# Editing a nanobody against a Flavobacteriaceae rhodanese

Target, rhodanese from a Flavobacteriaceae bacterium: MDLDQDKWLKKFNHSKNSKIIDVRTPQEFQEFRIPNSVNVDFYDPQNFIKKITPLNKEAYYFLYCKSGVRSNNSCTIMKDMGFKNVYNLVGGISDWSGEVLK

Starting nanobody, numbered sequentially along the chain: DVQLVESGGGLVHPGGSLRLSCAASGRRISIYPMGWFRQAPGKDREFVAAISWSGDSTYYADSVQGRFTISRDNDKNSVYLQMNSLKPEDTAVYYCAAGLHDRDLDKESRYAYWGRGTQVTVSS

Here is the predicted structure of the unmutated complex.
């Protein structure tokens, strides 16, 4: 579930049908983001549930936020919803040393 | 997904007591904060009480502080609102709600799942 950025990115690259989910606010996402991510704001819980519920629960999901706290909570909720493969980026985008889009 | 069903409402005299129950189904509520809101005729829905996912923290609207007690029983997948010293102004439809995190639990917008409500009427 919790992975450092090297393991998180390695697992993403080795997983088929994988998605990166940015659970930060739309404003945070618009400023800069990890490539190939889609934004689903954890602080908007009705929209979060609406967007997450129809997703394929057997696929691989790689979650991040600013520091890893919101995304850890998001992973916990997704696992409770029946998602099988959910991974949190420890340290979030704040500690991320990889590519960033602006 | 998560369905919430309130029960225990009814007609009660001023000064009386009622215990509302909120039964959850579909999923366990043990990791979700829970809240009670109410809506009186002609008024906006307002916050009544909330309880953190762990049960360690409870929050109450000023109008019910000291009279109402929120609790949770994760084994029964249920949340309760004990209402004592009831007043005519407590008359409302009471809604159970489940959030996703322990932040701003007095805000209606923090709740993802809602019940259909149960009527409480306080009248002589």
């Amino acid at each position: 579930m919790d992975l450092d950025q090297d393991k998180w990115l390695k697992k993403f690259n080795h997983s088929k049908n994988s998605k990166i989910i940015d659970v930060r606010t739309p404003q945070e996402f618009q400023e800069f983001r990890i490539p190939n991510s889609v934004n689903v704001d954890f602080y908007d819980p009705q929209n979060f549930i609406k967007k997450i519920t129809p997703l394929n629960k057997e696929a691989y999901y790689f979650l991040y936020c600013k520091s890893g706290v919101r995304s850890n909570n998001s992973c916990t909720i997704m696992k409770d919803m029946g998602f099988k493969n959910v991974y949190n980026l420890v340290g979030g985008i704040s500690d991320w040393s990889g590519e960033v889009l602006k | 997904d998560v369905q919430l069903v309130e029960s225990g409402g009814g007609l009660v005299h001023p000064g009386g007591s009622l215990r509302l129950s909120c039964a959850a189904s579909g999923r366990r509520i043990s990791i979700y904060p829970m809240g009670w809101f109410r809506q009186a005729p002609g008024k906006d829905r307002e916050f009544v009480a909330a309880i953190s996912w762990s049960g360690d923290s409870t929050y109450y609207a000023d109008s019910v502080q000291g009279r109402f007690t929120i609790s949770r029983d994760n084994d029964k997948n249920s949340v309760y609102l004990q209402m004592n010293s009831l007043k005519p102004e407590d008359t409302a439809v009471y809604y159970c709600a489940a959030g996703l995190h322990d932040r701003d639990l007095d805000k209606e917008s923090r709740y993802a799942y809602w019940g259909r409500g149960t009527q409480v009427t306080v009248s002589s």

Every structure here, and every gain, loss or tie in binding, is computed rather than measured.

## Y32F, H101I and A112H

What happens to binding when the nanobody carries Y32F, H101I and A112H? It is predicted to deteriorate, so the starting sequence remains the working design.

Before the edits, binder Y32 in CDR1 hydrogen-bonds to target D80. In CDR3, H101 lies against target F42 and Y43, and A112 against target P45. The mutant cannot be placed reliably on the target. Removing the tyrosine hydroxyl may matter, but no edit can be blamed individually.

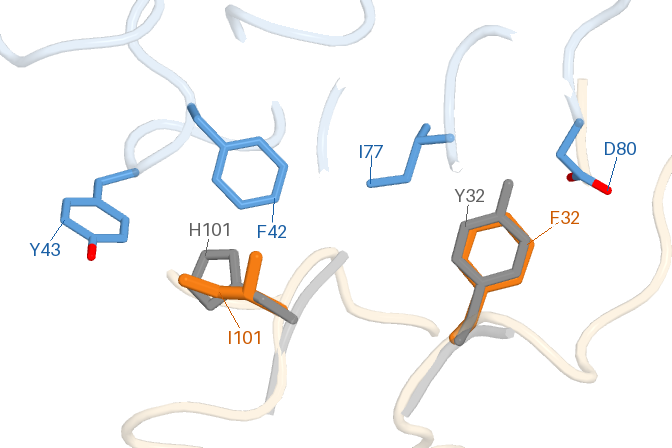
Binder edits H101I and Y32F are overlaid on the earlier pose near target F42, Y43, I77 and D80, with old side chains gray, new ones orange and target residues blue. Throughout, dashed lines are the polar contacts of just the one model drawn; the text goes by what most predictions agree on, which may be fewer bonds.

## I31N

Does the I31N mutant retain less affinity than the working design? Yes, it is computed to retain less, and the edit is dropped.

Binder I31 in CDR1 rests against target D80, which sits in a helix. With asparagine, the binding arrangement becomes uncertain. Isoleucine may supply a close fit that a polar amide does not reproduce, even beside a charged residue.

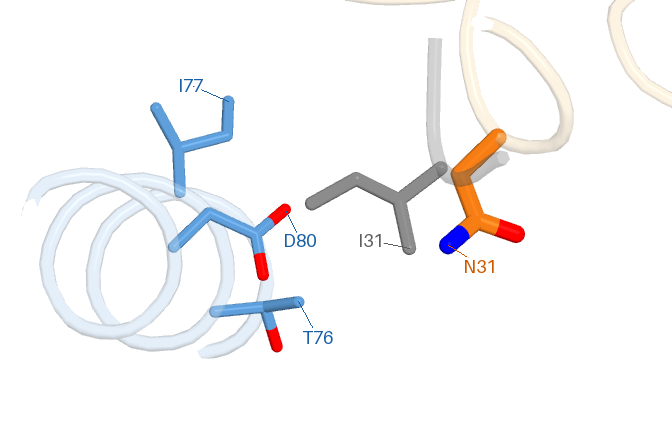
Binder edit I31N is shown with target T76, I77 and D80.

## Y113R

Is Y113R likely to strengthen binding? No, it is predicted to weaken it, and tyrosine stays.

Binder Y113 in CDR3 leans on target I49, a nonpolar helix residue. No dependable complex emerges for the mutant. An aromatic face plausibly covers isoleucine better than a flexible chain with a charged tip.

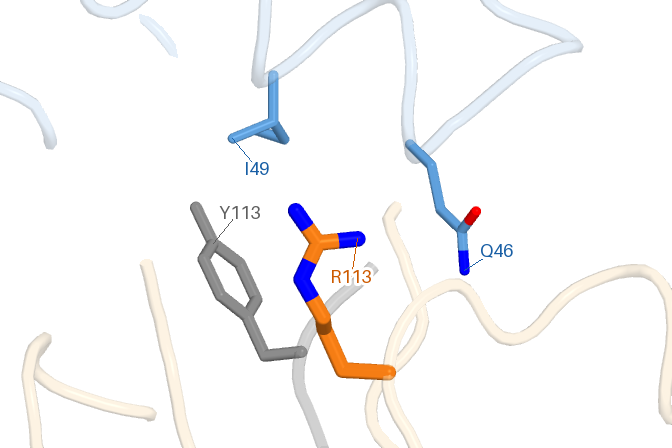
Binder edit Y113R is shown with target Q46 and I49.

## L100E

If L100E were made, would you call the result a stronger or weaker binder? Weaker, by prediction, so leucine stays.

Binder L100 in CDR3 nestles among target F42, P45, I49 and I77. The mutant's position on the target is unresolved. Glutamate would have to shed water to enter this hydrophobic patch, with no opposite charge to compensate, which probably explains the loss.

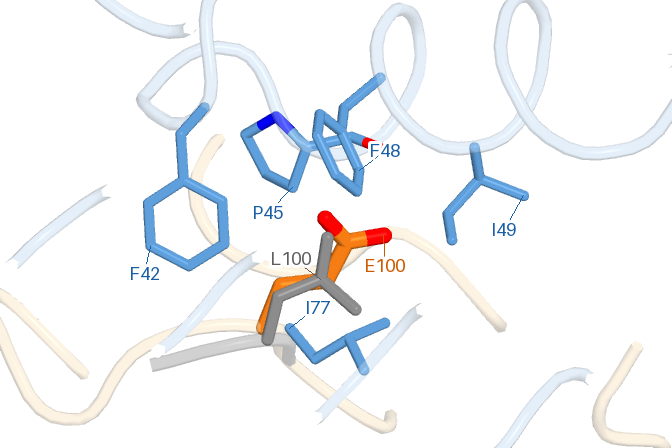
Binder edit L100E is overlaid on the earlier pose among target F42, P45, F48, I49 and I77.

## R110W

How does binding respond when the nanobody carries R110W? Predicted binding improves, and this mutant becomes the working design.

Binder R110 in CDR3 hydrogen-bonds to the backbone of target Y43, a loop residue. Tryptophan instead lies against that tyrosine, while binder H101 gains contact with target N73. Nonpolar contact may be worth more here than a hydrogen bond that competes with water.

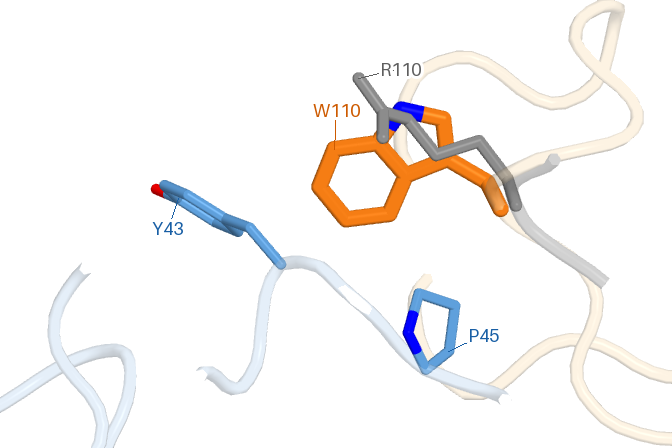
Binder edit R110W is shown with target Y43 and P45.

## R28N, W53K and W110M

Does the mutant with R28N, W53K and W110M retain less affinity than the working design? No, it is predicted to hold more, and all three edits are carried forward.

At binder position 110, tryptophan's contact with target Y43 gives way to methionine's with target P45, a reasonable nonpolar match. Binder R28 in CDR1 and W53 in CDR2 have no consistent partners, and their replacements only graze target D80 and N73, respectively.

Elsewhere, binder R27 settles against target D80, and binder L100 reaches target F48. Binder H101 trades its contact with target N73 for a hydrogen bond to the target's F42 backbone, while binder R103 loses its hydrogen bond to target Y43. The gain may reflect this broad resettling, and no single edit can claim it.

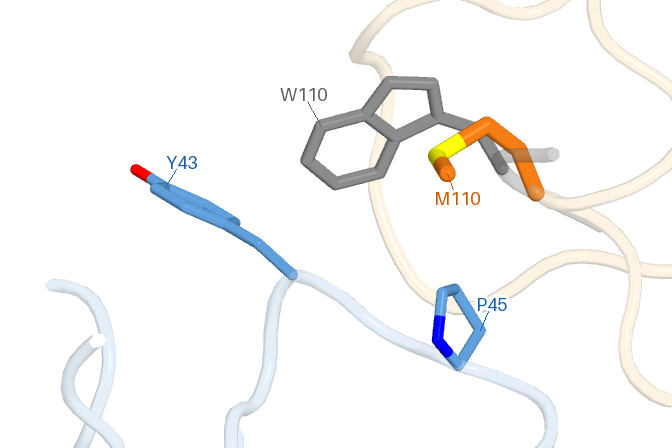
Binder edit W110M is shown with target Y43 and P45.

## H101R

Is H101R likely to tighten binding? No, modelled binding weakens, and the working design is unchanged.

Binder H101 fits against target F42, Y43 and P45 and hydrogen-bonds to the F42 backbone. Arginine keeps only the Y43 contact, and binder R103 loses its hold on that same tyrosine. A new backbone hydrogen bond from binder N28 to target D80 apparently cannot offset the poorer fit along the target loop.

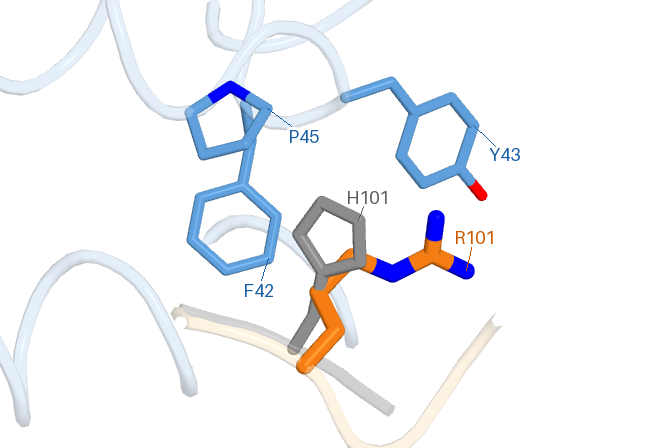
Binder edit H101R is shown with target F42, Y43 and P45.

## I31N, A112V and Y113I

Would I31N, A112V and Y113I together make a stronger or weaker binder? Much weaker, in the prediction, and none is kept.

Binder N31 preserves isoleucine's contact with target T76 and now hydrogen-bonds to target D80. Binder V112, like alanine, touches target P45 and I49, but binder I113 loses the tyrosine's contact with I49. Binder R27 also loses its salt bridge to target D80, and binder H101 leaves target P45, although the backbone of binder S109 gains a hydrogen bond to target Q46. Uncovering target I49 is one plausible cause among several.

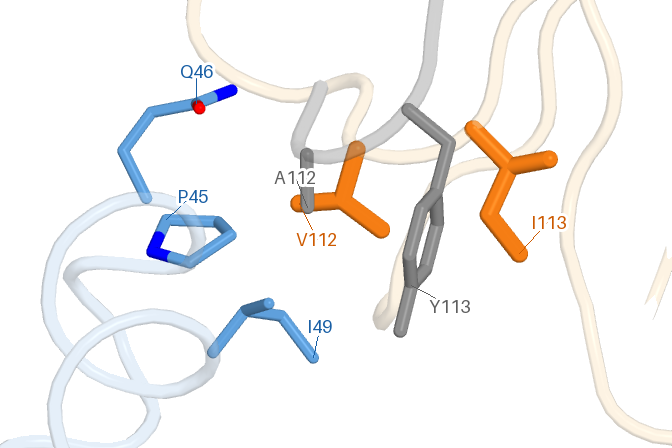
Binder edits A112V and Y113I are shown with target P45, Q46 and I49.

## Y32N

What does Y32N do to binding? Binding is expected to deteriorate, so tyrosine remains.

Binder Y32 presses against target I77 and D80 and hydrogen-bonds to the aspartate. Asparagine makes no lasting contact with the target. Although it can form hydrogen bonds, it is probably too short to reach, and it has no ring to cover the isoleucine.

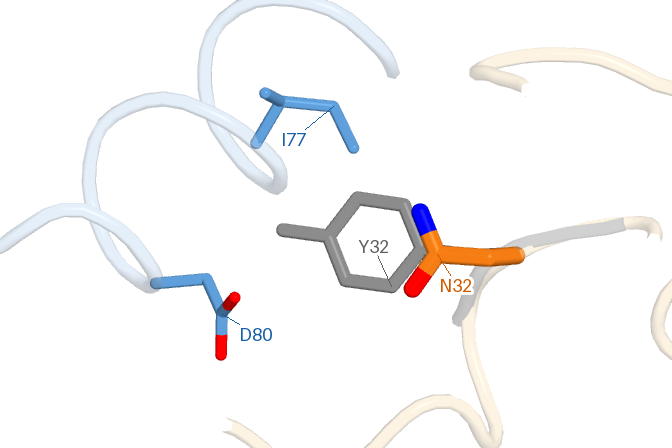
Binder edit Y32N is shown with target I77 and D80.

## L100T, H101G and S109T

Does the mutant with L100T, H101G and S109T have less affinity than the working design? Yes, its predicted affinity is lower, and it is set aside.

Binder T100 still meets target F42, P45 and I77 but loses leucine's reach to F48 and I49. Binder G101 merely brushes target F42, giving up histidine's close fit and hydrogen bond. Binder position 109 stays marginal, and binder Y32 no longer presses on target D80. The smaller CDR3 side chains probably leave the hydrophobic patch underfilled, though their effects cannot be separated.

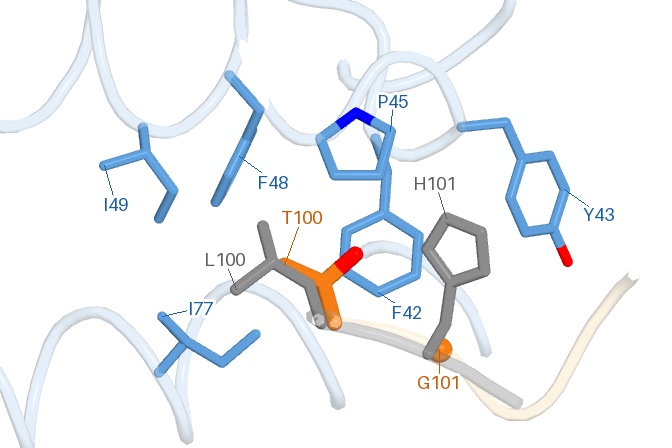
Binder edits L100T and H101G are shown with target F42, Y43, P45, F48, I49 and I77.

## R27K, K53E and E108Q

Are R27K, K53E and E108Q likely to strengthen binding? No, they are predicted to weaken it greatly, and all are dropped.

Binder R27 in CDR1 lies against target D80 and M81 and forms a salt bridge with D80. Lysine keeps the charge but only skims both. Binder E53 loses a faint contact with target N73, while binder Q108 turns a glancing contact with target Q46 into a backbone hydrogen bond. Arginine's broad, flat tip may suit this helix better than lysine's amine, but the charge changes at the other positions could also contribute.

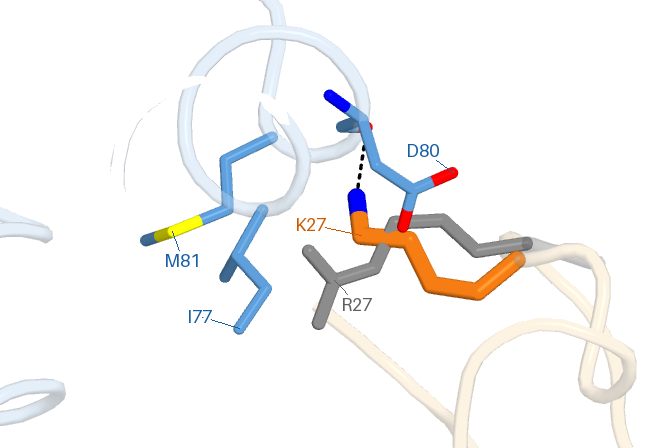
Binder edit R27K is shown with target I77, D80 and M81.

## I31A, K53R and Y111D

With I31A, K53R and Y111D, would you expect a stronger or weaker binder? Far weaker, as computed, so the working design stands.

Beforehand, binder I31 rests on target T76 and D80, binder K53 grazes target N73, and the backbone of binder Y111 hydrogen-bonds to target Q46. The mutant has no trustworthy placement, so contacts cannot settle the cause. Alanine offers less surface than isoleucine, and aspartate might disturb the shape of CDR3.

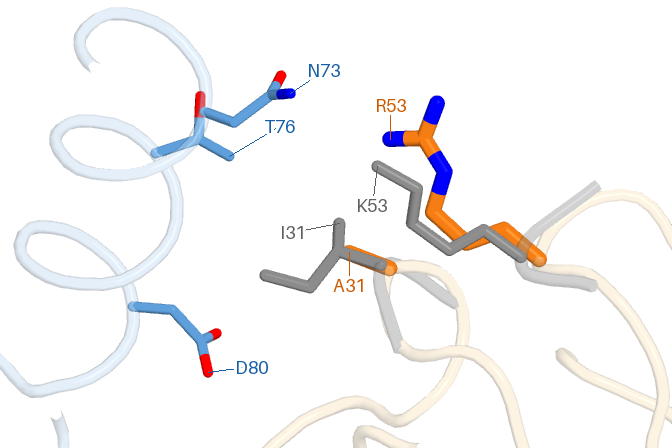
Binder edits K53R and I31A are overlaid on the earlier pose near target N73, T76 and D80.

## K53S, H101M and R103Y

What happens to binding with K53S, H101M and R103Y? It is predicted to stay about level, and the working design is retained.

Binder M101 keeps contact with target F42 and Y43 but lacks histidine's hydrogen bond and its contact with target P45. Binder Y103 lies against target Y43 as arginine does, and binder S53 has no regular partner. Binder M110 and A112 lose contact with target P45 and I49, respectively. The tie suggests that histidine is replaceable, unless the other edits mask a cost.

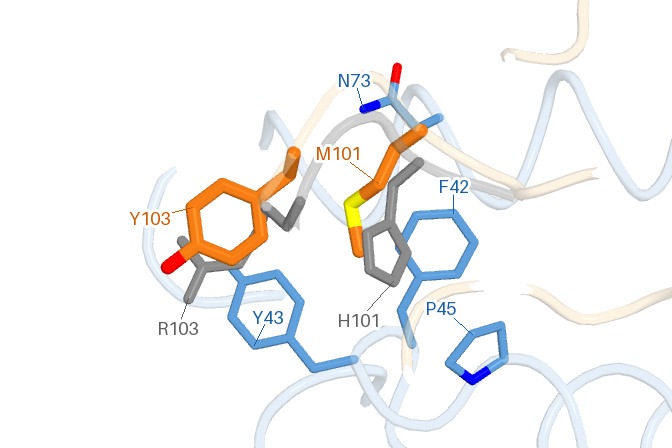
Binder edits H101M and R103Y are shown with target F42, Y43, P45 and N73.

## R27H, Y32R and H101W

Does the mutant with R27H, Y32R and H101W retain less affinity than the working design? Yes, it is modelled to retain less, and it is not adopted.

Binder H27 hardly reaches target D80, losing arginine's salt bridge and its contact with target M81. Binder R32 still touches target I77 and replaces tyrosine's hydrogen bond to D80 with a salt bridge. Binder W101 keeps target F42 and Y43 and adds V69 and R70, but loses P45 and the hydrogen bond to F42. The backbone of binder N28 gains a hydrogen bond to target D80. The new contacts apparently do not repay the lost ones.

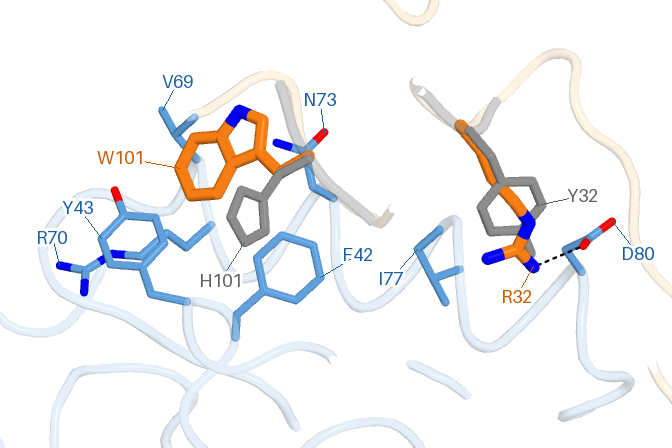
Binder edits H101W and Y32R are shown with target F42, Y43, V69, R70, I77 and D80.

## G26M

Is G26M likely to strengthen binding? Yes, the predicted gain is large, and the edit joins the working design.

Binder G26 in CDR1 has no stable target contact, and methionine only brushes target D80. Its neighbours change more: the backbones of binder R27 and N28 both gain hydrogen bonds to D80. Meanwhile, R27 loses its salt bridge and its contact with target M81, and binder H101 loses its hydrogen bond to target F42.

Methionine's own contact does not explain the gain. Glycine is unusually flexible, so replacing it may favor a loop shape that presents the backbone to the aspartate.

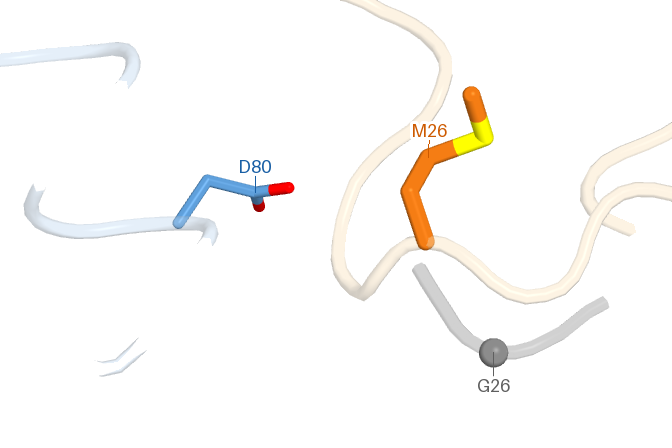
Binder edit G26M is shown with target D80.

## Y113L

If Y113L were made, would the binder be stronger or weaker? Much weaker, by prediction, so tyrosine is kept.

Binder Y113 sits against target I49, which leucine scarcely reaches. Binder Y32 and R103 also lose their close fit with target I77 and Y43, respectively. Hydrophobicity alone seems insufficient here, and the arginine and isoleucine mutants are likewise consistent with a need for the ring's shape.

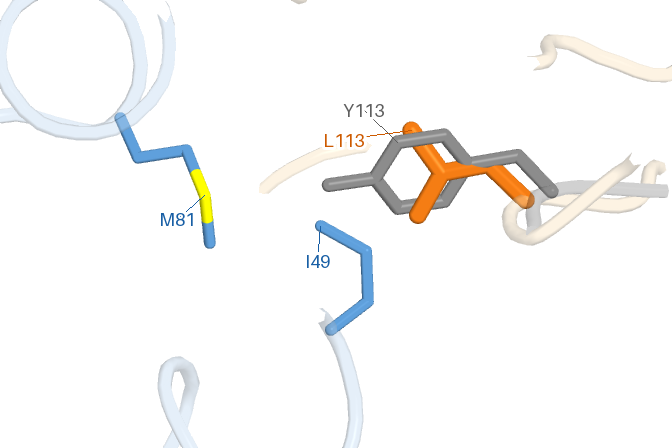
Binder edit Y113L is shown with target I49 and M81.

## L100R

What happens to binding when the nanobody carries L100R? Predicted binding deteriorates sharply, and the edit is dropped.

Binder L100 is surrounded by target F42, P45, F48, I49 and I77, whereas the mutant yields no convincing complex. Charges of either sign now fare poorly here, which suggests that this patch needs a nonpolar occupant.

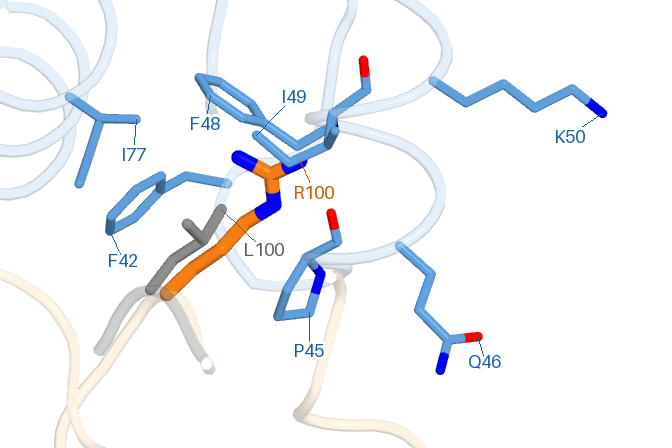
Binder edit L100R is overlaid on the earlier pose among target F42, P45, F48, I49 and I77.

## What this target wants from a binder

The best design carries G26M, R28N, W53K and R110M. It is predicted to bind far better than the start, and its interface is modelled with confidence.

Its sequence: DVQLVESGGGLVHPGGSLRLSCAASMRNISIYPMGWFRQAPGKDREFVAAISKSGDSTYYADSVQGRFTISRDNDKNSVYLQMNSLKPEDTAVYYCAAGLHDRDLDKESMYAYWGRGTQVTVSS

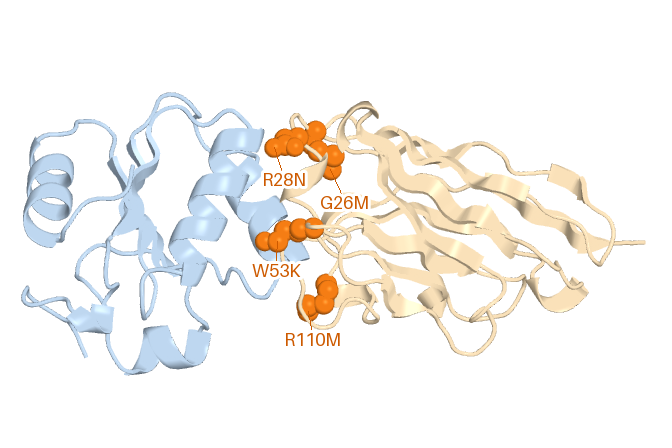
The whole final complex is shown with the target pale blue, the binder pale orange and the side chains that differ from the start as orange spheres.

In CDR3, the predictions favor leucine at binder position 100, filling the patch of target F42, P45, F48, I49 and I77, and tyrosine at binder position 113 against I49. Binder M110 and A112 add nonpolar cover over target P45, while the backbones of binder E108 and Y111 hydrogen-bond to target Q46. Binder position 101 appears to need a side chain that fits both target F42 and Y43. Histidine serves, and methionine is tolerated alongside K53S and R103Y.

In CDR1, the predictions favor gathering around target D80. Binder I31 and Y32 cover the helix, and the tyrosine joins the backbones of binder R27 and N28 in hydrogen-bonding to the aspartate. Methionine at binder position 26 seems to support this arrangement. Arginine remains the safest choice at binder position 27, although the best design does without its salt bridge.

The predictions argue against a charge at binder position 100, shrinking positions 100 and 101 together, arginine at 101, asparagine at 31 or 32, and trading the ring at 113 for an aliphatic or charged side chain.